# Refining a minibinder against Cas4

The surface covered by this binder is a strand of the target and the helices and loops beside it, a patch that mixes hydrophobic side chains with charged ones. The target is the CRISPR-associated exonuclease Cas4 from a Thermotogota bacterium, and the binder is a 69-residue miniprotein.

Target sequence: MNGGVDTLQNMEVENIDYDKVTGMQVNYYLSCKTKLWLYSHSVSFEHTSDLVKLGRLLHQEYFNSQRKDVFYNGVAFDVIKPNKQIIEVKRGTRVRECDIYQTLYYLYYLEKHGVKGFTAVLTYPRARKKLVLTLGDKERKHLDEIVNGIREIISNPYPPPPKKKKFCKGCAYYDFCFG

Starting binder: MELTPAERDAVREAEEIAREFFGIDPDDDDAWDALSSRISRSRDGDHPSLTLVFIDDDGNPIIIIFDNP

In silico complex, binder last:
Amino acid sequence: MNGGVDTLQNMEVENIDYDKVTGMQVNYYLSCKTKLWLYSHSVSFEHTSDLVKLGRLLHQEYFNSQRKDVFYNGVAFDVIKPNKQIIEVKRGTRVRECDIYQTLYYLYYLEKHGVKGFTAVLTYPRARKKLVLTLGDKERKHLDEIVNGIREIISNPYPPPPKKKKFCKGCAYYDFCFG
Amino acid sequence: MELTPAERDAVREAEEIAREFFGIDPDDDDAWDALSSRISRSRDGDHPSLTLVFIDDDGNPIIIIFDNP
Repeated sequence: MNGGVDTLQNMEVENIDYDKVTGMQVNYYLSCKTKLWLYSHSVSFEHTSDLVKLGRLLHQEYFNSQRKDVFYNGVAFDVIKPNKQIIEVKRGTRVRECDIYQTLYYLYYLEKHGVKGFTAVLTYPRARKKLVLTLGDKERKHLDEIVNGIREIISNPYPPPPKKKKFCKGCAYYDFCFG
Repeated sequence: MELTPAERDAVREAEEIAREFFGIDPDDDDAWDALSSRISRSRDGDHPSLTLVFIDDDGNPIIIIFDNP
């Protein structure tokens, strides 16, 4: 550990960087553990982008342009001048637990890095729904368990056996699981 | 409050979301009744919305908003 010269490297590396759990890993853990494993072991632009997203959250530079672009007056989102807000957008129409916990994970990640005061909005614009979420103690404990479960699954040299479900037809890994 | 059929559907969906979010078993009416809840209808110009707020006994909320239901 170098004193003055390597302080940034020390802050980045040993407690945070290479084993970072991404929000999509939380989503897949709750929706399909086989997909979690495949995603985590794939070389993909999506995984790299998800890691970049975590870094951006830490710099507190996420202001949601949708909030500004949509003209939220003080009545609709007093909500409402949250100084600090994370926006997660999903293309589906049904609210899913995996989406909720992915969104909560971003609050959890910030909190684990000493950053508090954020709220989160999970929006389904196609269905015209949104949820405003904050992180409670029960959710913190559940996220602790989720993170541990993710690490256990991805450390296994083999994926969990797949089970065919309705949503598998749209999955990018369908041929890997059933081909 | 008098709700349209679409608004009643939205309320049912919001209650399902809240029950799952707070981890309340389907037959645990005591835990469900312990939530504070509020429904409000608002209008921003021509953009009506329905807002549901659920708060547990620790004060942790979930807010669910349906635009133009």

The binder's third strand pairs with the target's strand through backbone hydrogen bonds to R128, K130 and V132. Its first helix lies against target K129, V95, I100 and E139. Each mutant is compared with the parent sequence, meaning the best design up to that point. All structures and outcomes here come from computation, and none from an assay.

## 1. F21L

Binder F21, in the first helix, rests against target I100 and E139. With leucine there, predicted binding is much weaker, and the starting design remains the parent sequence. The mutant has no reliably modelled position on the target. Leucine is also hydrophobic, so the loss probably reflects its smaller size or different shape.

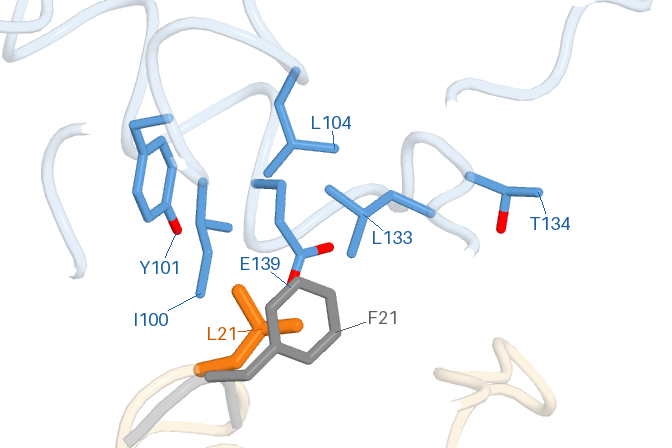
F21L near target I100, L133 and E139, with the old side chain in gray, the new one in orange and target residues in blue. Only one of the repeated predictions is pictured each time, with dashes for its possible hydrogen bonds; some don't hold up in repeat predictions, and the text doesn't count them.

## 2. I65D

Binder I65, in the third strand, hydrogen-bonds to target K130 through the backbone and also lies against that residue. Aspartate is predicted to be very harmful and is dropped. No dependable complex emerges. Although an acid might seem to suit a lysine, aspartate offers little nonpolar surface and is a poor strand former, which may matter more.

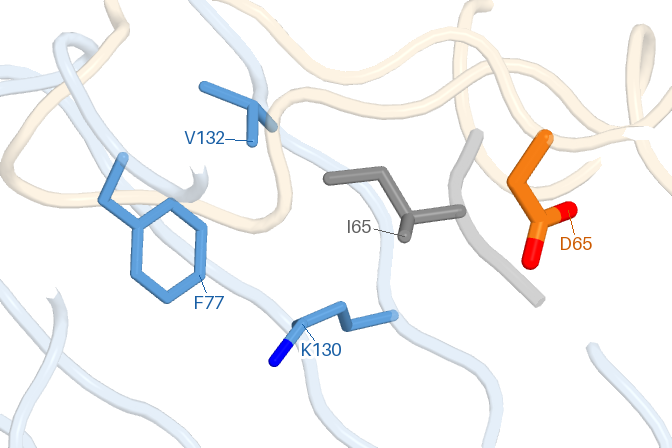
I65D beside target K130 and V132.

## 3. P61D

Near the start of the same strand, binder P61 only grazes target V132 and T134. Predicted affinity falls sharply with aspartate, so proline stays. The mutant's placement is uncertain, and such faint contacts do not explain the loss. Proline's rigid ring may help shape the entry into the strand.

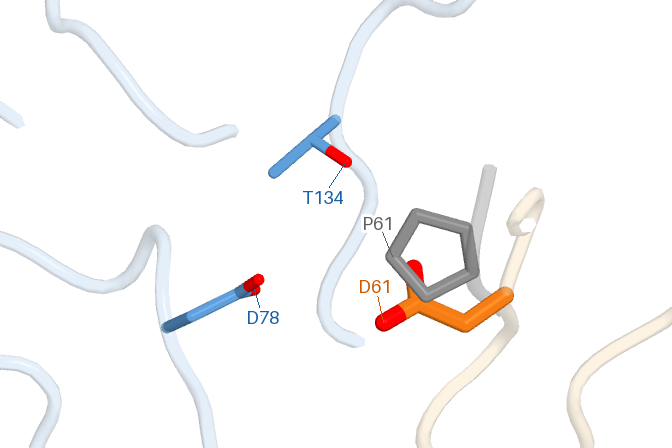
P61D with target D78 and T134.

## 4. F21W

This replacement puts a larger aromatic ring where binder F21 meets target I100 and E139. It is expected to hurt badly and is not kept. No trustworthy binding arrangement is found. Since both leucine and tryptophan do poorly, the site seems to fit the particular size and shape of phenylalanine.

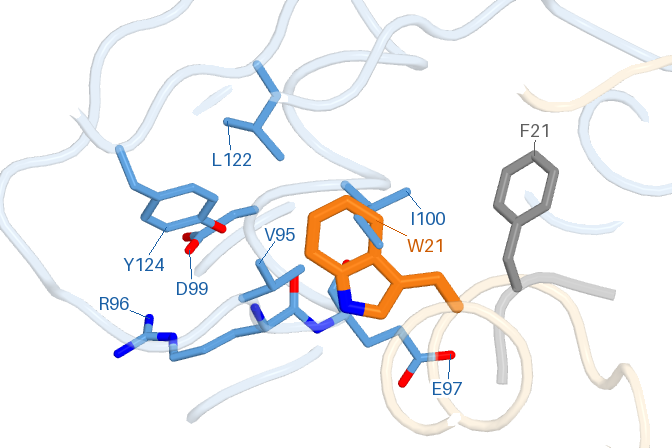
F21W among target V95, E97, I100 and Y124.

## 5. I64A

Binder I64, midway along the third strand, makes only glancing contact with target K130 and L131. Alanine leaves predicted binding far weaker, and the parent sequence is unchanged. The mutant cannot be placed with confidence. The old contacts say little about why, but isoleucine favors strands and may support the binder's own fold.

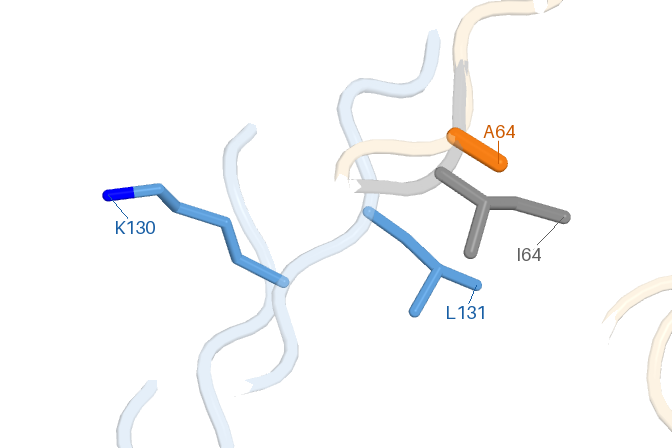
I64A next to target K130 and L131.

## 6. F66Q

The ring of binder F66 lies against target K129. Glutamine in its place is predicted to be very harmful, so F66 is retained. The modelled complex becomes unreliable. A lysine has a long hydrocarbon stem, which a flat ring probably covers better than a flexible polar side chain does.

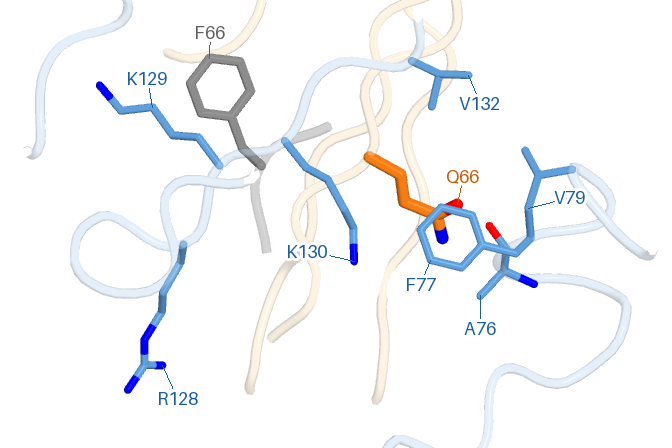
F66Q with target R128, K129 and K130.

## 7. I63E

Binder I63 pairs with target V132 through the backbone and touches its side chain. With glutamate, predicted affinity rises, and this mutant becomes the parent sequence. E63 keeps both kinds of contact and shows no new partner, so the contacts do not explain the gain. One possibility is that its methylene groups still cover the valine while its charge reaches water near a lysine-rich strand.

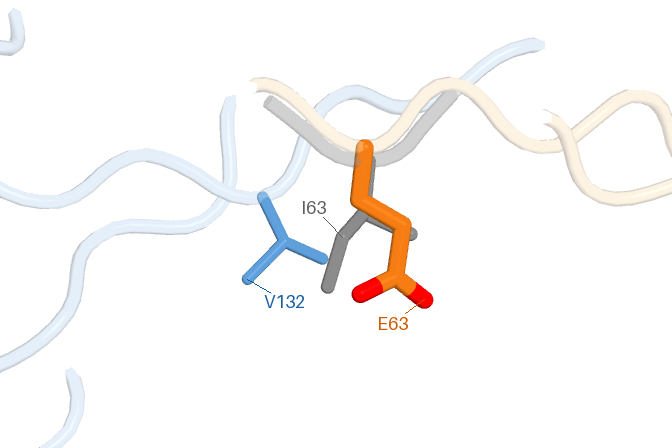
I63E opposite target V132.

## 8. E63F

Phenylalanine now replaces binder E63, which is backbone-paired with target V132 and rests against it. Predicted binding is much weaker, and glutamate stays. The mutant finds no convincing position. A hydrophobic neighbor evidently does not guarantee that a hydrophobic replacement will suit, and the ring may be too bulky here.

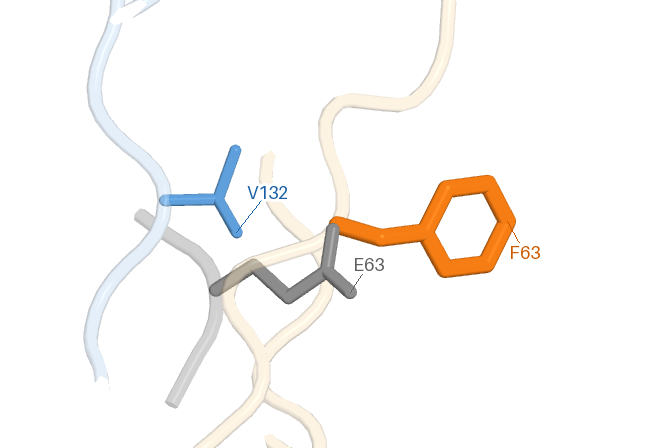
E63F opposite target V132.

## 9. D58N

Binder D58 sits in a loop, just within reach of target K138. Its neutral counterpart, asparagine, is expected to hurt and is set aside. N58 makes no consistent contact with the target. The two side chains are similar in shape, so the likely cause is lost attraction to the lysine's positive charge.

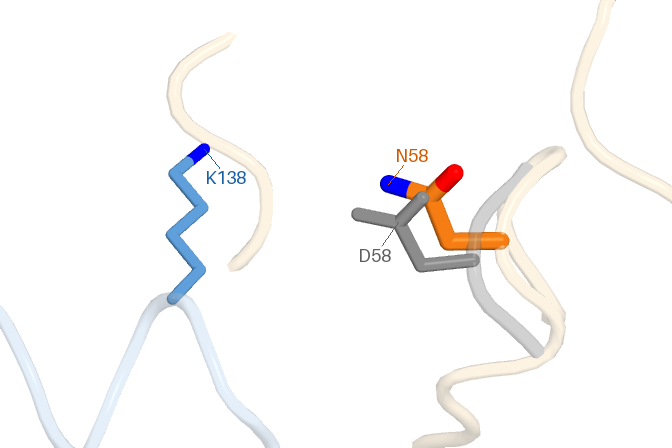
D58N near target K138.

## 10. I65D

This replacement returns, now in the parent sequence carrying E63, where binder I65 still pairs with and leans on target K130. Predicted affinity falls steeply, and I65 is kept. Once again the complex cannot be modelled reliably. The same result in both backgrounds suggests a local need for isoleucine's nonpolar surface or strand preference.

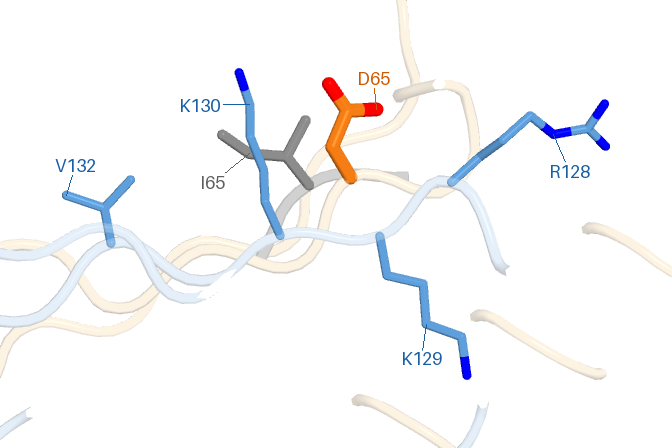
I65D alongside target R128, K129, K130 and V132.

## 11. E13W

Binder E13, in the first helix, lies along target K129 and forms a salt bridge with it. Tryptophan is predicted to be very harmful and is not adopted. The mutant's position on the target is unresolved. The replacement removes a complementary charge and adds bulk, and either could be responsible.

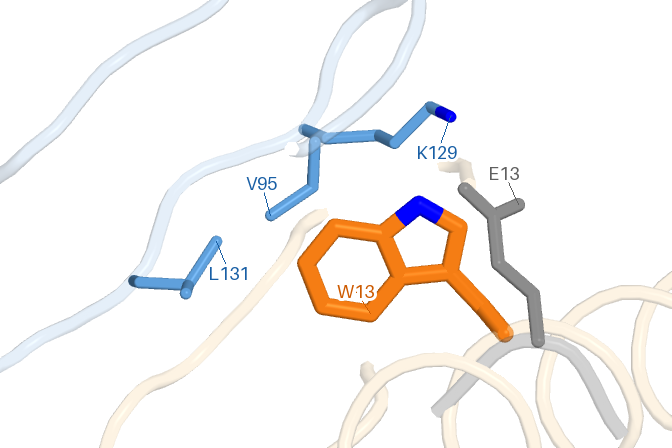
E13W with target V95, K129 and L131.

## 12. I17T

One helical turn along, binder I17 touches target V95. Threonine makes predicted binding weaker, so the parent sequence stands. T17 contacts target L131 instead of V95, and binder I64 also settles against L131. These contacts apparently do not make up for putting a smaller, polar side chain in a hydrophobic patch.

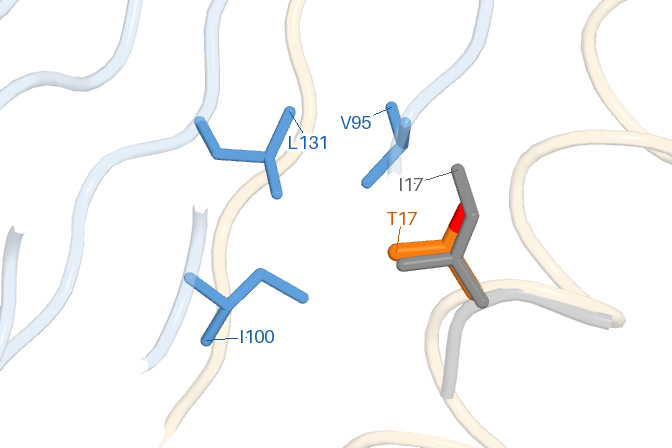
I17T among target V95, I100 and L131.

## 13. E13Q

Glutamine keeps the length of binder E13 but lacks the charge behind its salt bridge to target K129. The replacement is expected to hurt greatly, and E13 remains. No credible arrangement is predicted. Because glutamine adds almost no bulk, loss of the negative charge is the simplest explanation for both this result and the tryptophan one.

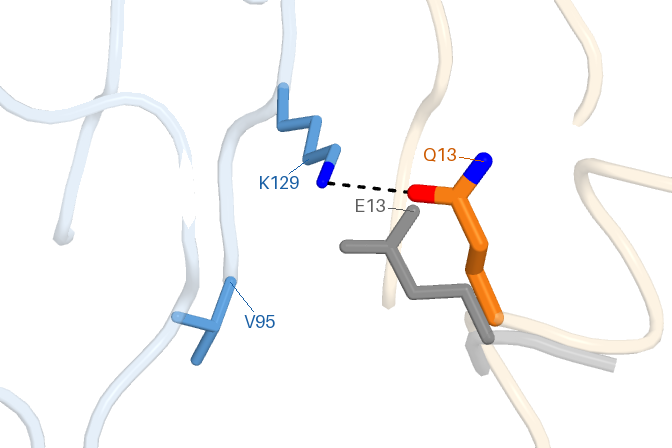
E13Q near target V95 and K129.

## 14. N60Q

In the current parent sequence, binder N60 hydrogen-bonds to target E139 from the start of the third strand. Glutamine is predicted to be helpful and is carried forward with E63. Q60 keeps that bond, rests against E139 and also hydrogen-bonds to the backbone of target T134. The extra methylene probably lets the amide reach both partners comfortably.

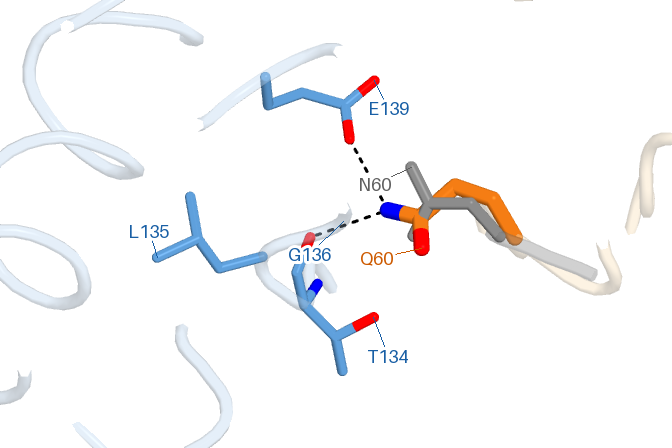
N60Q with target T134, L135, G136 and E139.

## 15. E63D

Aspartate preserves the charge of binder E63 while shortening the side chain that meets target V132 across the paired strands. Predicted affinity falls a long way, so E63 is retained. The mutant has no well-defined placement. Charge alone seems insufficient: glutamate's longer stem and greater tolerance of strand geometry may both count.

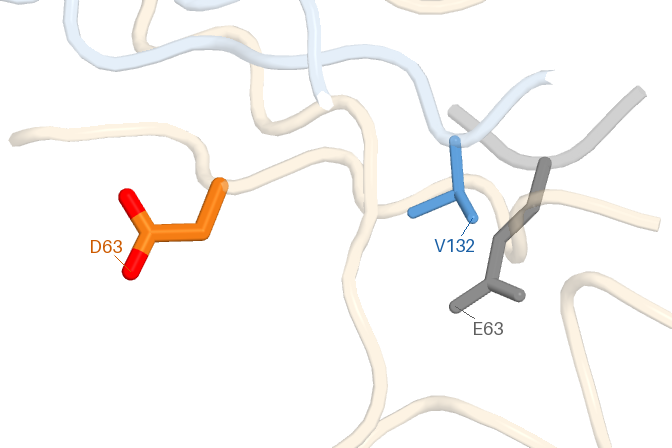
E63D facing target V132.

## 16. E20L

Binder E20, in the first helix, sits close to target E97, which is also negative. With leucine, predicted binding is stronger, and the replacement joins E63 and Q60 in the parent sequence. L20 only brushes target V95, R96, E97 and I100. Elsewhere, binder I17 gains contact with target L131, F21 meets target L133, and D58 forms a salt bridge with target K138. Relief of charge repulsion probably lets the binder settle more closely.

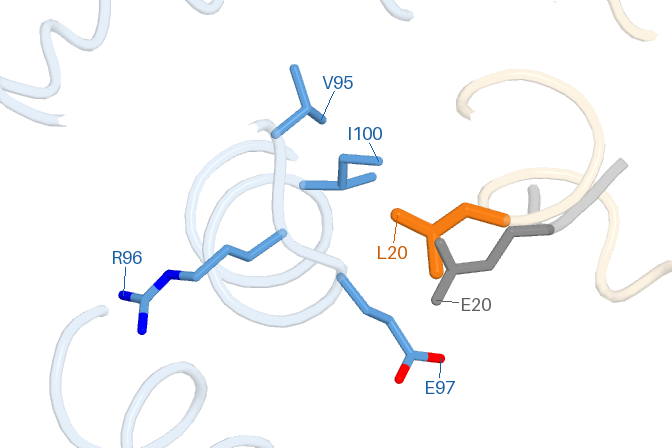
E20L near target V95, R96, E97 and I100.

## 17. E63P

Proline takes the place of binder E63, the backbone partner and side-chain neighbor of target V132. It is predicted to be very harmful and is discarded. P63 still shows a backbone hydrogen bond and contact with V132. However, binder Q60 loses its hydrogen bond and contact with target E139, and binder D67 no longer rests against target R128. Proline restricts the backbone and lacks an amide hydrogen, so it may distort the strand out to both ends.

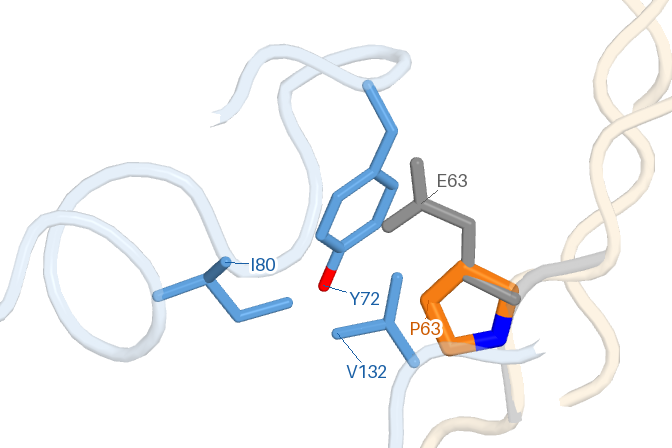
E63P with target Y72, I80 and V132.

## The resulting design

The best design is E20L/N60Q/I63E. Its predicted binding is much stronger than that of the starting binder, and its interface is modelled with confidence.

Final binder: MELTPAERDAVREAEEIARLFFGIDPDDDDAWDALSSRISRSRDGDHPSLTLVFIDDDGQPIEIIFDNP

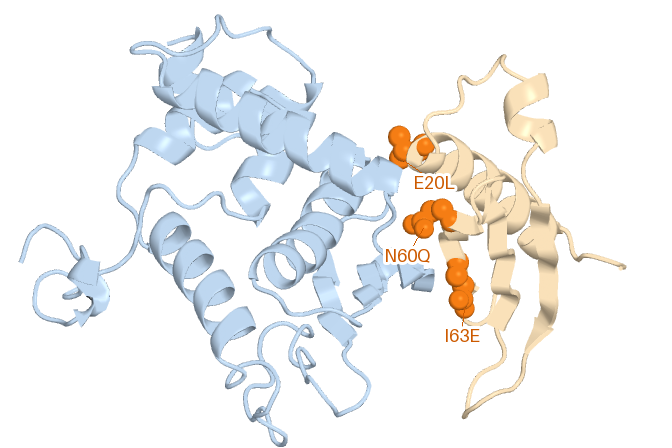
The whole final complex, with the target in pale blue, the binder in pale orange and the side chains that differ from the start as orange spheres.

## What this target wants

The predictions favor an undistorted binder strand whose positions 63, 65 and 67 pair with target V132, K130 and R128. Along it, they favor nonpolar I64, I65 and F66 against target L131, K130 and K129. Binder I62 also covers target L131 and L133, though it was never varied. Glutamate does best of the residues tried at binder position 63, while glutamine at 60 reaches target T134 and E139, and proline is preferred to aspartate at 61.

In the binder's first helix, isoleucine at 17 and phenylalanine at 21 suit the hydrophobic patch of target V95, I100, L131 and L133. Acids are favored where they face lysines: binder E13 at target K129, and D58 at target K138, which binder D56 also bridges in the final model. At binder position 20, next to target E97, neutral leucine is preferred to an acid.

The predictions argue against neutralizing binder E13 or D58, resizing F21, or making I17, I64 or F66 smaller or more polar. They also disfavor aspartate at binder positions 61, 63 and 65, and phenylalanine or proline at 63.